# Editing a nanobody against a fungal acyl-CoA N-acyltransferase

The surface this nanobody covered was a mostly acidic stretch of helix and loop, with tryptophan, valine, leucine and proline offering nonpolar footholds among the carboxylates. It belongs to an acyl-CoA N-acyltransferase from the Hyaloscypha hepaticicola/Rhizoscyphus ericae species complex. Every structure here was computed, and every gain, loss or tie is an estimate rather than a measurement.

Target, possibly one domain of the protein: MTFSLSLATEANIPGLIAVWNSAFWQPAVQAVFPDTPTGREWRRKSFERSMKTPSQHCTHMIVTEDSAEGKEKIVAFGRWFRYGEGEFEMDWSTRWEPELPEDMKVEIVGDVFFDPMARQRSAVMGQRPHYFLEVLATDTEYQKKGLGSRLLAWICEKADSEGLELYLDAGKGAQSLYEKFGFMEQADKKDPKAVAPMLRLAKKKEE

Starting nanobody: QVQLQESGGGLVQAGGSLRLSCAASGNKSSLYKLGWYRQAPGKEREFVAAISRGGFTKYADSVKGRFTISRDNAKNTVYLQMNSLKPEDTAVYYCASARGRYWGQGTQVTVSS

In silico complex, binder last:
């Protein structure tokens, strides 16, 4: 069983949606991001826009499973953004399509899900340069094979080569994985309605 | 499906103030982010300010510090407080959705010297 890392292309978007639907199956997540034709189209437009908008500095990294027949299945992906000093904006619709379909409630998507996480990221990061690790998803049939760790190792090495901090909002049950990569919970900055804000400090280079 | 109606335009002397309103009706899911644009005679329409439902704002450099955008989500209304007005601010001001799918009819703002 061989897994390869590569940058996603627009042709990979159906695979990103499939991994998303597998990884984020929980009813509470489905209430925010429904697995409906219009909900999937909203995500497709959002992924496509980020890929077509170089100024967002968005990366989608995929993990594919190779087979003896040479066919590749997308089994995990990461989505992250690079922010320079002063570039952070709390408005989540800079990363996601601002026009929601009718089956996505703006109160739930904005007020309940995204806005609390934006507030805590603002409290933690201010305007400091950082990578923002927005999505880390692994197909449920491929979990516990170290694929999330491979994606994390990649972005951590990238951030270290650039001297940048990494920030993420850790879902329930994921904190121990992130702690292995040097992320520390920022509990004093946590929004009461959000999941755990976690920060990985930049590595210092000696002169 | 979404209707946007501006009000509050008029004639004002340089240095004065005006407050524009944009009342929105229809499908609220399309109203996450609303903004103000303006078009002076013979010029292209330009961005002025935008505000998200969460209260996150963005301004064109030319209006920062003089204009303040706000919104009342219960009333589905967005406001533009324009202070220290200059003749260069003379334009038709439009309220619009983030992707430009919905536009108001516009309201004239004229700043005399």
């Amino acid at each position: 069983m061989t897994f390869s890392l590569s940058l996603a292309t627009e042709a990979n978007i159906p695979g990103l949606i499939a991994v998303w639907n597998s990884a984020f199956w929980q009813p509470a997540v489905q209430a925010v991001f429904p697995d409906t034709p219009t909900g999937r189209e909203w995500r497709r437009k959002s992924f496509e826009r980020s890929m077509k908008t170089p100024s967002q500095h968005c990366t989608h990294m995929i993990v594919t499973e190779d087979s003896a027949e040479g066919k590749e299945k997308i089994v995990a992906f990461g989505r992250w953004f690079r922010y320079g000093e002063g570039e952070f904006e709390m408005d989540w619709s800079t990363r996601w399509e601002p026009e929601l379909p009718e089956d996505m409630k703006v109160e739930i998507v904005g007020d309940v899900f995204f806005d609390p996480m934006a507030r805590q990221r603002s409290a933690v990061m201010g305007q400091r340069p950082h990578y923002f690790l927005e999505v880390l998803a692994t197909d449920t049939e491929y979990q516990k094979k170290g694929l999330g760790s491979r994606l994390l190792a990649w972005i951590c090495e990238k951030a270290d080569s650039e001297g940048l901090e990494l920030y993420l909002d850790a879902g329930k049950g994921a904190q121990s994985l992130y702690e292995k990569f040097g992320f520390m919970e920022q509990a004093d900055k946590k929004d009461p309605k959000a999941v755990a804000p976690m920060l990985r400090l930049a590595k210092k280079k000696e002169e | 499906q979404v209707q946007l109606q501006e009000s509050g335009g008029g004639l004002v002397q340089a240095g004065g103030s005006l407050r524009l309103s944009c009342a929105a009706s229809g499908n609220k899911s399309s109203l996450y982010k609303l903004g103000w644009y303006r078009q002076a005679p013979g010029k292209e329409r330009e961005f002025v300010a935008a505000i998200s439902r969460g209260g996150f704002t963005k301004y064109a450099d030319s209006v920062k510090g003089r204009f303040t955008i706000s919104r009342d989500n219960a009333k589905n209304t967005v406001y533009l407080q324009m202070n220290s007005l200059k003749p260069e601010d003379t334009a038709v001001y439009y309220c619009a959705s983030a992707r430009g799918r919905y536009w108001g009819q516009g309201t004239q703002v004229t700043v005399s010297s």

Numbering is sequential along each chain and follows no antibody scheme. Each design was compared with the parent sequence, meaning the best one up to that point. Edits always refer to the binder.

## Y32→G

Where Y32→G was made, the binder's predicted affinity fell sharply. In CDR1, Y32 had hydrogen-bonded to target D91 and W92 and rested against W92, S93 and V106. Glycine has no side chain to fill that space and loosens the loop, which may be why no reliable pose emerged.

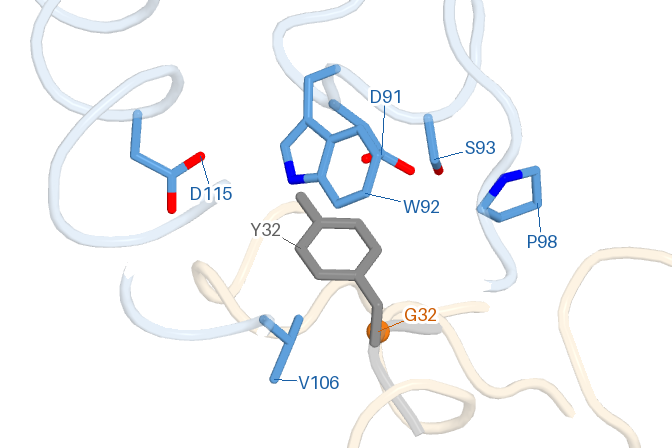
Y32→G near target D91, W92 and V106, with old side chains in gray, new ones in orange and target residues in blue throughout the close-ups. These views use one predicted model apiece and draw its polar contacts as dashes; some don't hold up in repeat predictions, and the text doesn't count them.

## Y32→I/F56→T

In the Y32→I/F56→T variant, the modelled hold on the target was far weaker, and the binder could not be placed with confidence. Both Y32 and CDR2's F56, which had lain against target M90, D91 and D115, gave way to shorter, branched residues. Either loss of a ring could have been responsible.

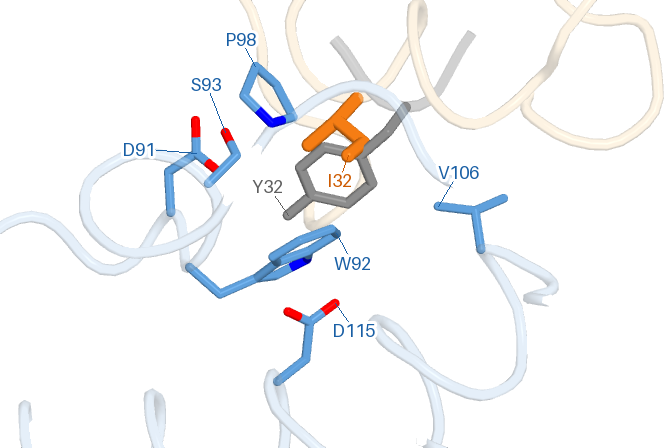
Y32→I beside target D91, W92, S93 and V106.

## F56→K

Against the parent sequence, F56→K lost heavily on predicted affinity and gave no dependable pose. Lysine looks like a natural partner for target D91 and D115, but the result suggests that a flexible, charged chain could not replace the ring's broad contact with those residues and M90.

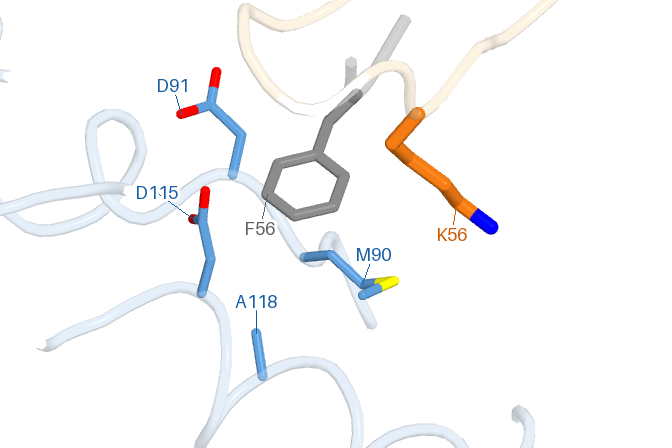
F56→K near target M90, D91, D115 and A118.

## R53→H

With R53→H, computed affinity was essentially preserved. In CDR2, R53 had leaned on target V106, E107 and D111, forming a salt bridge with D111. Histidine still touched V106 and E107 and hydrogen-bonded to D111, so a full positive charge seemed dispensable. The parent sequence stayed as it was.

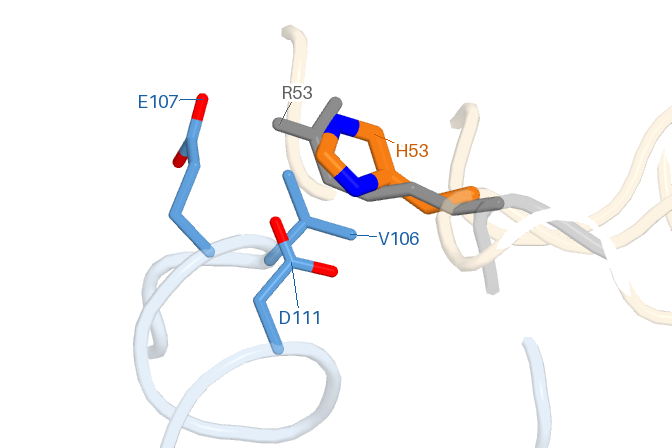
R53→H among target V106, E107 and D111.

## R99→K

In the R99→K variant, the predicted hold was about unchanged, and the edit was not kept. Lysine reproduced what arginine had done in CDR3: a salt bridge to target E97, contact with P98, and a positive charge close to the target's own R49.

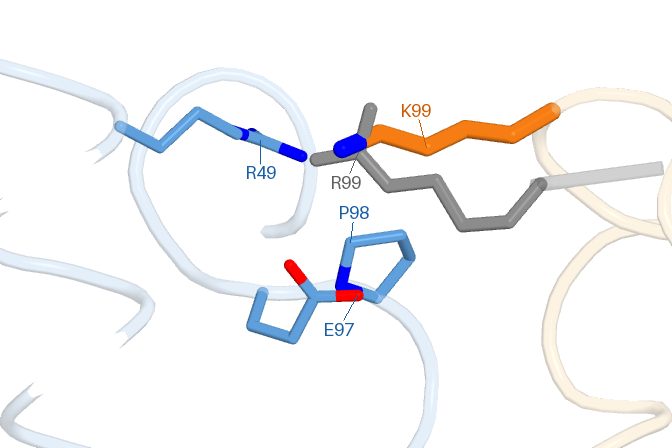
R99→K near target R49, E97 and P98.

## Y32→L/R99→D

Against the parent sequence, Y32→L/R99→D roughly tied on modelled affinity and was not adopted. Leucine gave up tyrosine's hydrogen bonds but nestled against target W92 and P98, while D99 found no stable partner. Binder K33 also switched its salt bridge from target D91 to E89. Both original residues could evidently be replaced together, though one edit may have offset the other.

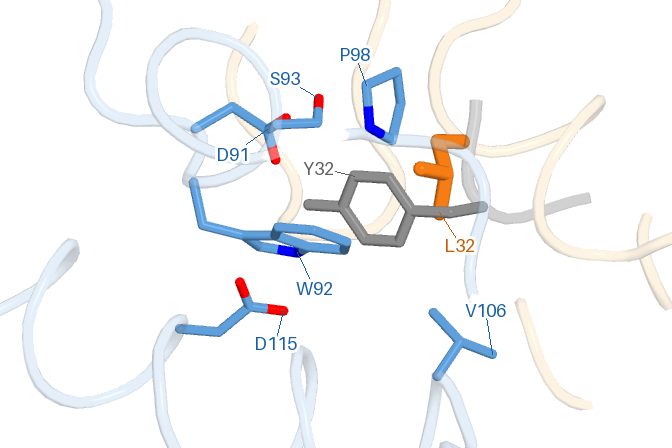
Y32→L near target W92, P98 and V106.

## S29→H/K33→Y

Where S29→H/K33→Y was made, predicted affinity dropped. Both CDR1 positions stayed in contact, H29 with target L100 and Y33 with D91. However, S29's hydrogen bond to the target's M104 backbone and K33's salt bridge to D91 disappeared. Trading polar bonds for bulk may have hurt, but the two effects could not be separated.

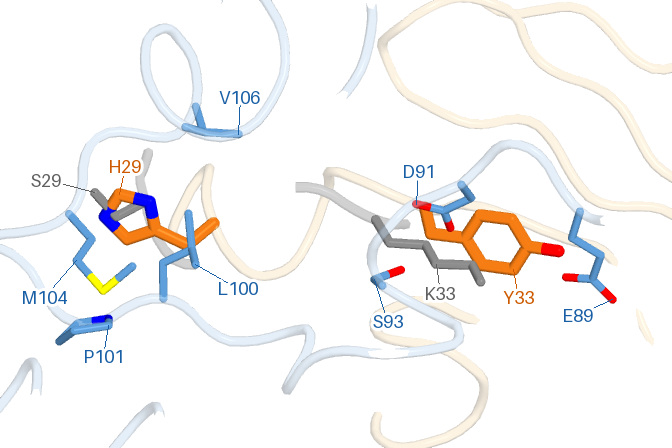
S29→H/K33→Y with target D91, L100 and M104.

## Y32→R/R53→K

In the Y32→R/R53→K variant, the computed hold was much weaker. Tyrosine's contacts around target W92 and arginine's around D111 were altered at once. Both new residues were positive and thus plausible on an acidic surface, yet no trustworthy pose remained to show what had gone amiss.

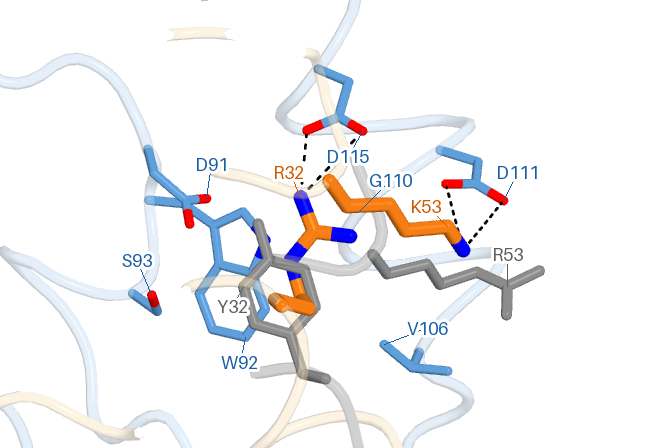
Y32→R/R53→K near target D91, W92, V106 and D111.

## Y32→R

Against the parent sequence, Y32→R alone was about level on predicted affinity and was not retained. Arginine covered target W92 and V106 much as tyrosine had, formed a salt bridge with D91 and hydrogen-bonded to S93.

This pointed to R53→K as the damaging edit in the previous design, at least alongside R32. Since histidine had been tolerated at 53, the flat, hydrogen-bonding end it shares with arginine may have mattered more than charge.

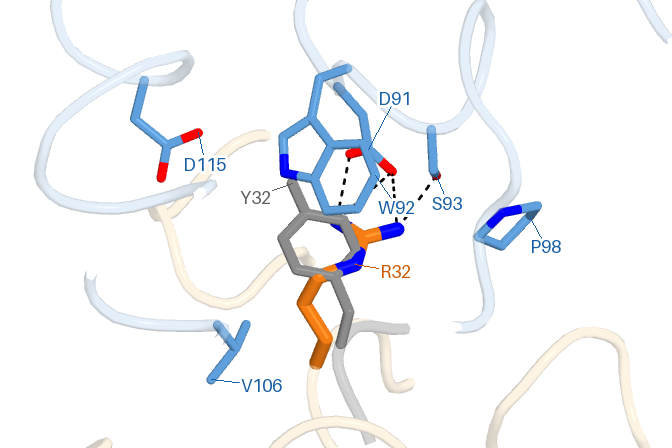
Y32→R beside target D91, W92, S93 and V106.

## G54→A

With G54→A, predicted affinity climbed, and this design became the parent sequence. Both residues only grazed target D115 from CDR2. Binder Y32 gained contact with target P98, but other contacts vanished, including binder K58's salt bridge to target E89. The contacts did not explain the gain; alanine may have steadied the loop by limiting backbone freedom.

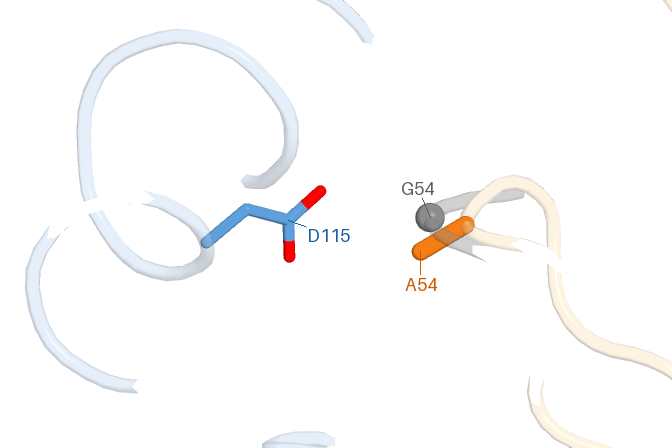
G54→A next to target D115.

## S29→F/S52→I

In the S29→F/S52→I variant, the modelled hold was weaker. S29, which touched target K105 in the new parent sequence, became a ring lying on P98, E99 and L100. In CDR2, I52 pressed on target M90 and D91, where serine had only brushed D91. The binder shifted, and Y32 lost its hydrogen bond to D91, suggesting that the added bulk disturbed the existing fit.

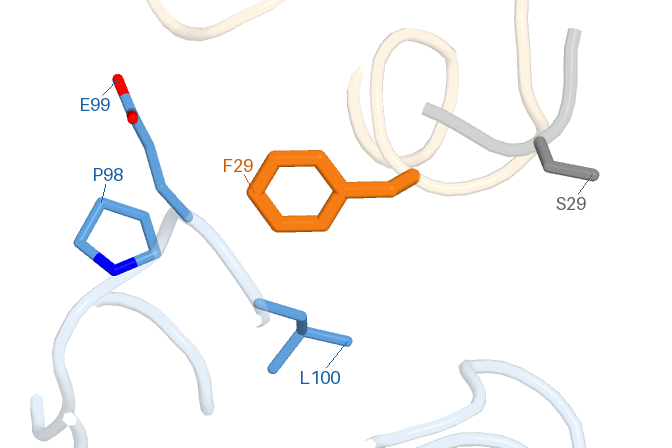
S29→F near target P98, E99 and L100, with the old binder laid onto the new pose.

## S30→R/Y32→F

Against the parent sequence, S30→R/Y32→F lost badly on computed affinity, with no credible pose. S30 in CDR1 had only skimmed target P98, E99 and L100, so arginine might have crowded that loop. Phenylalanine lacked the hydroxyl for bonding to target D91 and W92, but leucine had managed without one in another pair, so the cause remained open.

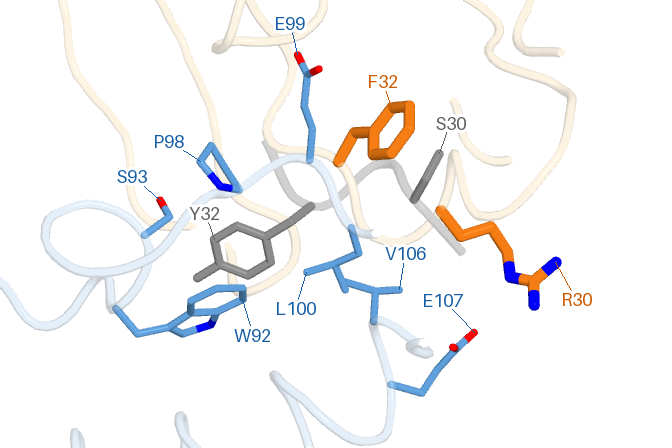
S30→R/Y32→F near target W92, P98, E99 and L100, with the variant laid onto the earlier design's pose.

## S29→N/R99→G

Where S29→N/R99→G was made, predicted affinity rose, and both edits were carried forward. N29 left serine's contact with target K105 to lie on L100 and hydrogen-bond to the backbone of P101, M104 and V106. An amide suits exposed backbone because it both donates and accepts hydrogen bonds.

G99 barely reached target P98, giving up arginine's salt bridge to E97 but also removing the like charge near R49. Binder Y32 meanwhile exchanged its hydrogen bonds to target D91 and W92 for a bond to the P98 backbone. Neither edit was tested alone, so the gain belonged to the pair.

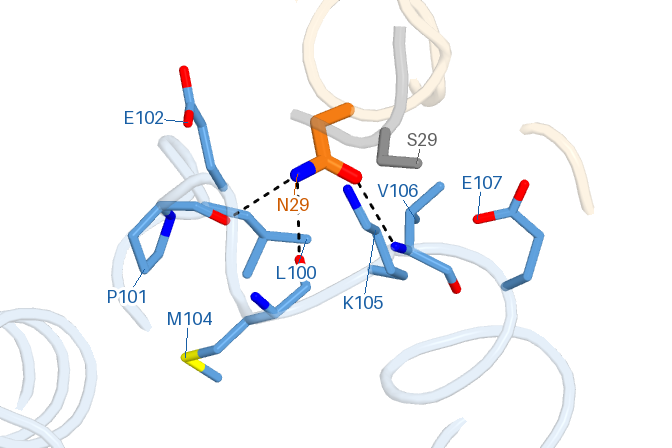
S29→N along target L100, P101, M104 and V106.

## R101→H

In the R101→H variant, the predicted hold weakened. Arginine had reached from CDR3 to form a salt bridge with target E99, which the shorter, mostly neutral histidine scarcely touched. The swap tolerated at 53 was costly here, probably because histidine made no replacement bond.

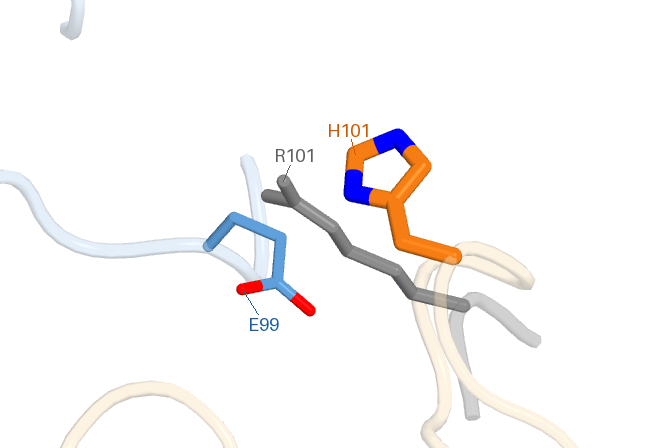
R101→H opposite target E99.

## Y32→D

Against the parent sequence, Y32→D lost by a wide margin on modelled affinity. Aspartate kept contact with target V106 but gave up W92, S93 and the bond to P98. It also put a negative charge near target D91, so repulsion probably compounded the lost packing.

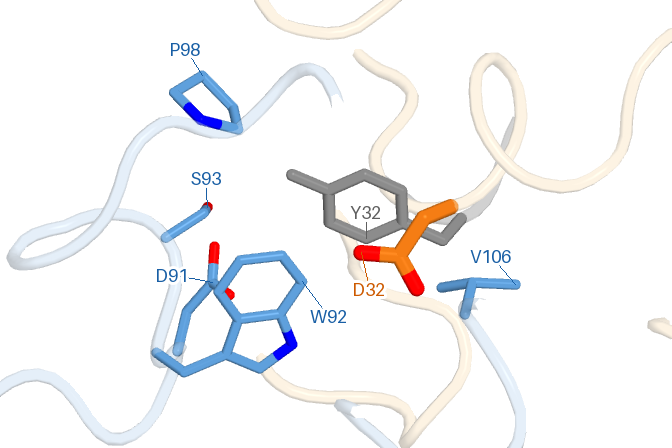
Y32→D near target D91, W92 and V106.

## Y32→S

With Y32→S, computed affinity declined, though less than with aspartate. Serine made only glancing contact with target W92, P98 and V106. It avoided the repulsion, but a hydroxyl without tyrosine's ring apparently left too much of the site empty.

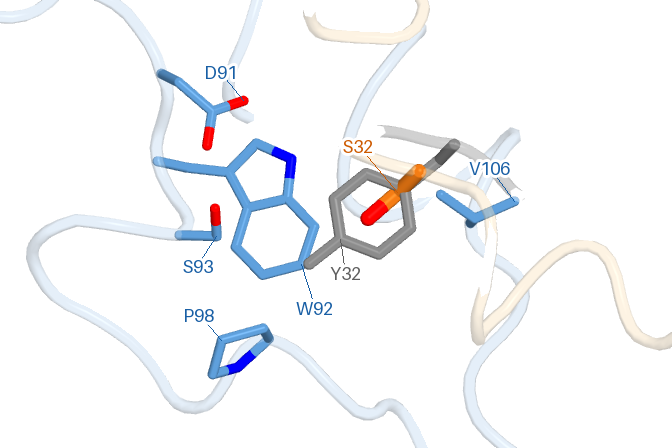
Y32→S facing target W92, P98 and V106.

## K33→S

In the K33→S variant, the predicted hold was stronger, making it the parent sequence. Lysine's packing and salt bridge with target D91 gave way to a hydrogen bond from serine. Nearby, binder N29 gained a backbone-to-backbone hydrogen bond with target L100, S30 bonded to E99, and Y32 settled against D91 while losing its bond to P98. A shorter side chain may have let CDR1 seat better.

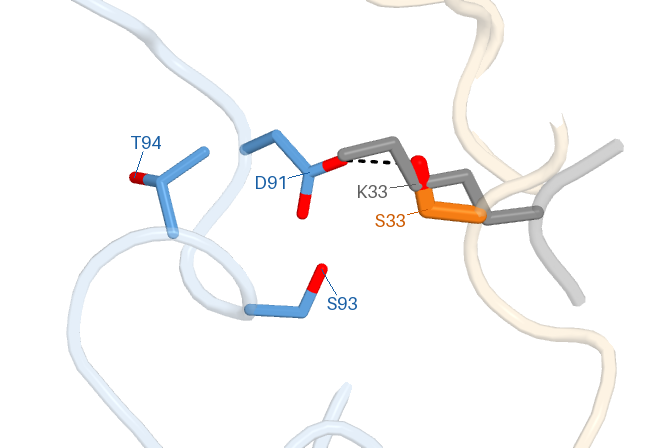
K33→S near target D91, S93 and T94.

## S30→N

Against the parent sequence, S30→N was about even on predicted affinity, and serine stayed. Asparagine rested against target E99 instead of hydrogen-bonding to it, suggesting that this bond mattered little or that packing made up for it.

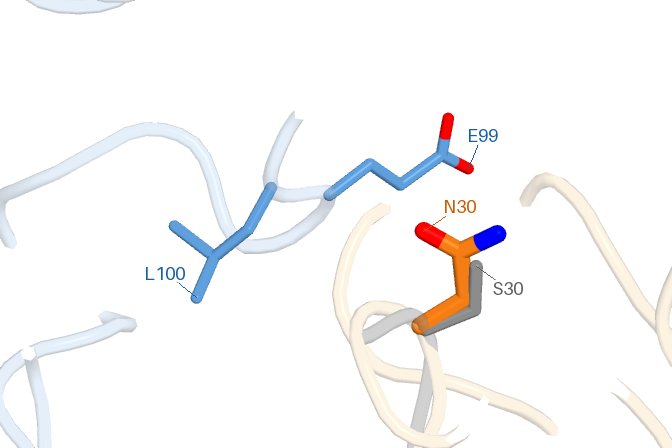
S30→N beside target E99 and L100.

## What this target wants from a binder

The best design carried S29→N/K33→S/G54→A/R99→G. It was predicted to bind far better than the starting nanobody, and its interface was modelled with confidence.

Final nanobody: QVQLQESGGGLVQAGGSLRLSCAASGNKNSLYSLGWYRQAPGKEREFVAAISRAGFTKYADSVKGRFTISRDNAKNTVYLQMNSLKPEDTAVYYCASAGGRYWGQGTQVTVSS

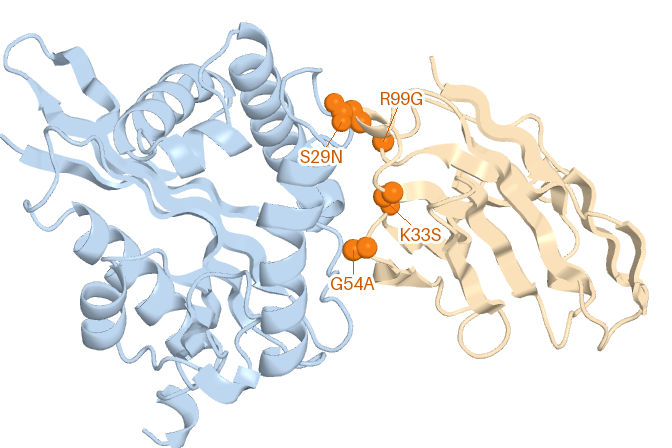
The final complex, with the target in pale blue, the binder in pale orange and side chains that differ from the start as orange spheres.

The predictions favored a large side chain at binder position 32, able to cover target W92. Tyrosine was retained, arginine tied, and leucine tied as part of a pair, while glycine, serine and aspartate lost. Around it they favored compact polar residues: serine at 33 for target D91, serine or asparagine at 30 for E99, and asparagine at 29 for the backbone from L100 to V106, although N29 was only tested with G99.

In CDR2, the models favored alanine over glycine at 54 and keeping F56, which finally lay across target M90, D115, A118 and R119. Arginine or histidine suited position 53, facing target V106, E107 and D111. In CDR3, R101 was worth keeping for target E99, whereas 99 needed no positive charge. Binder K28 and K58 formed salt bridges with target E107 and E89, but were never edited.

The predictions argued against a small or acidic residue at 32, lysine at 56 and histidine at 101. Paired edits also cast doubt on lysine at 53 and bulky rings at 29. Although the surface was acidic, positive charge alone was a poor guide, and the favored side chains were those whose size and hydrogen bonding matched their particular site.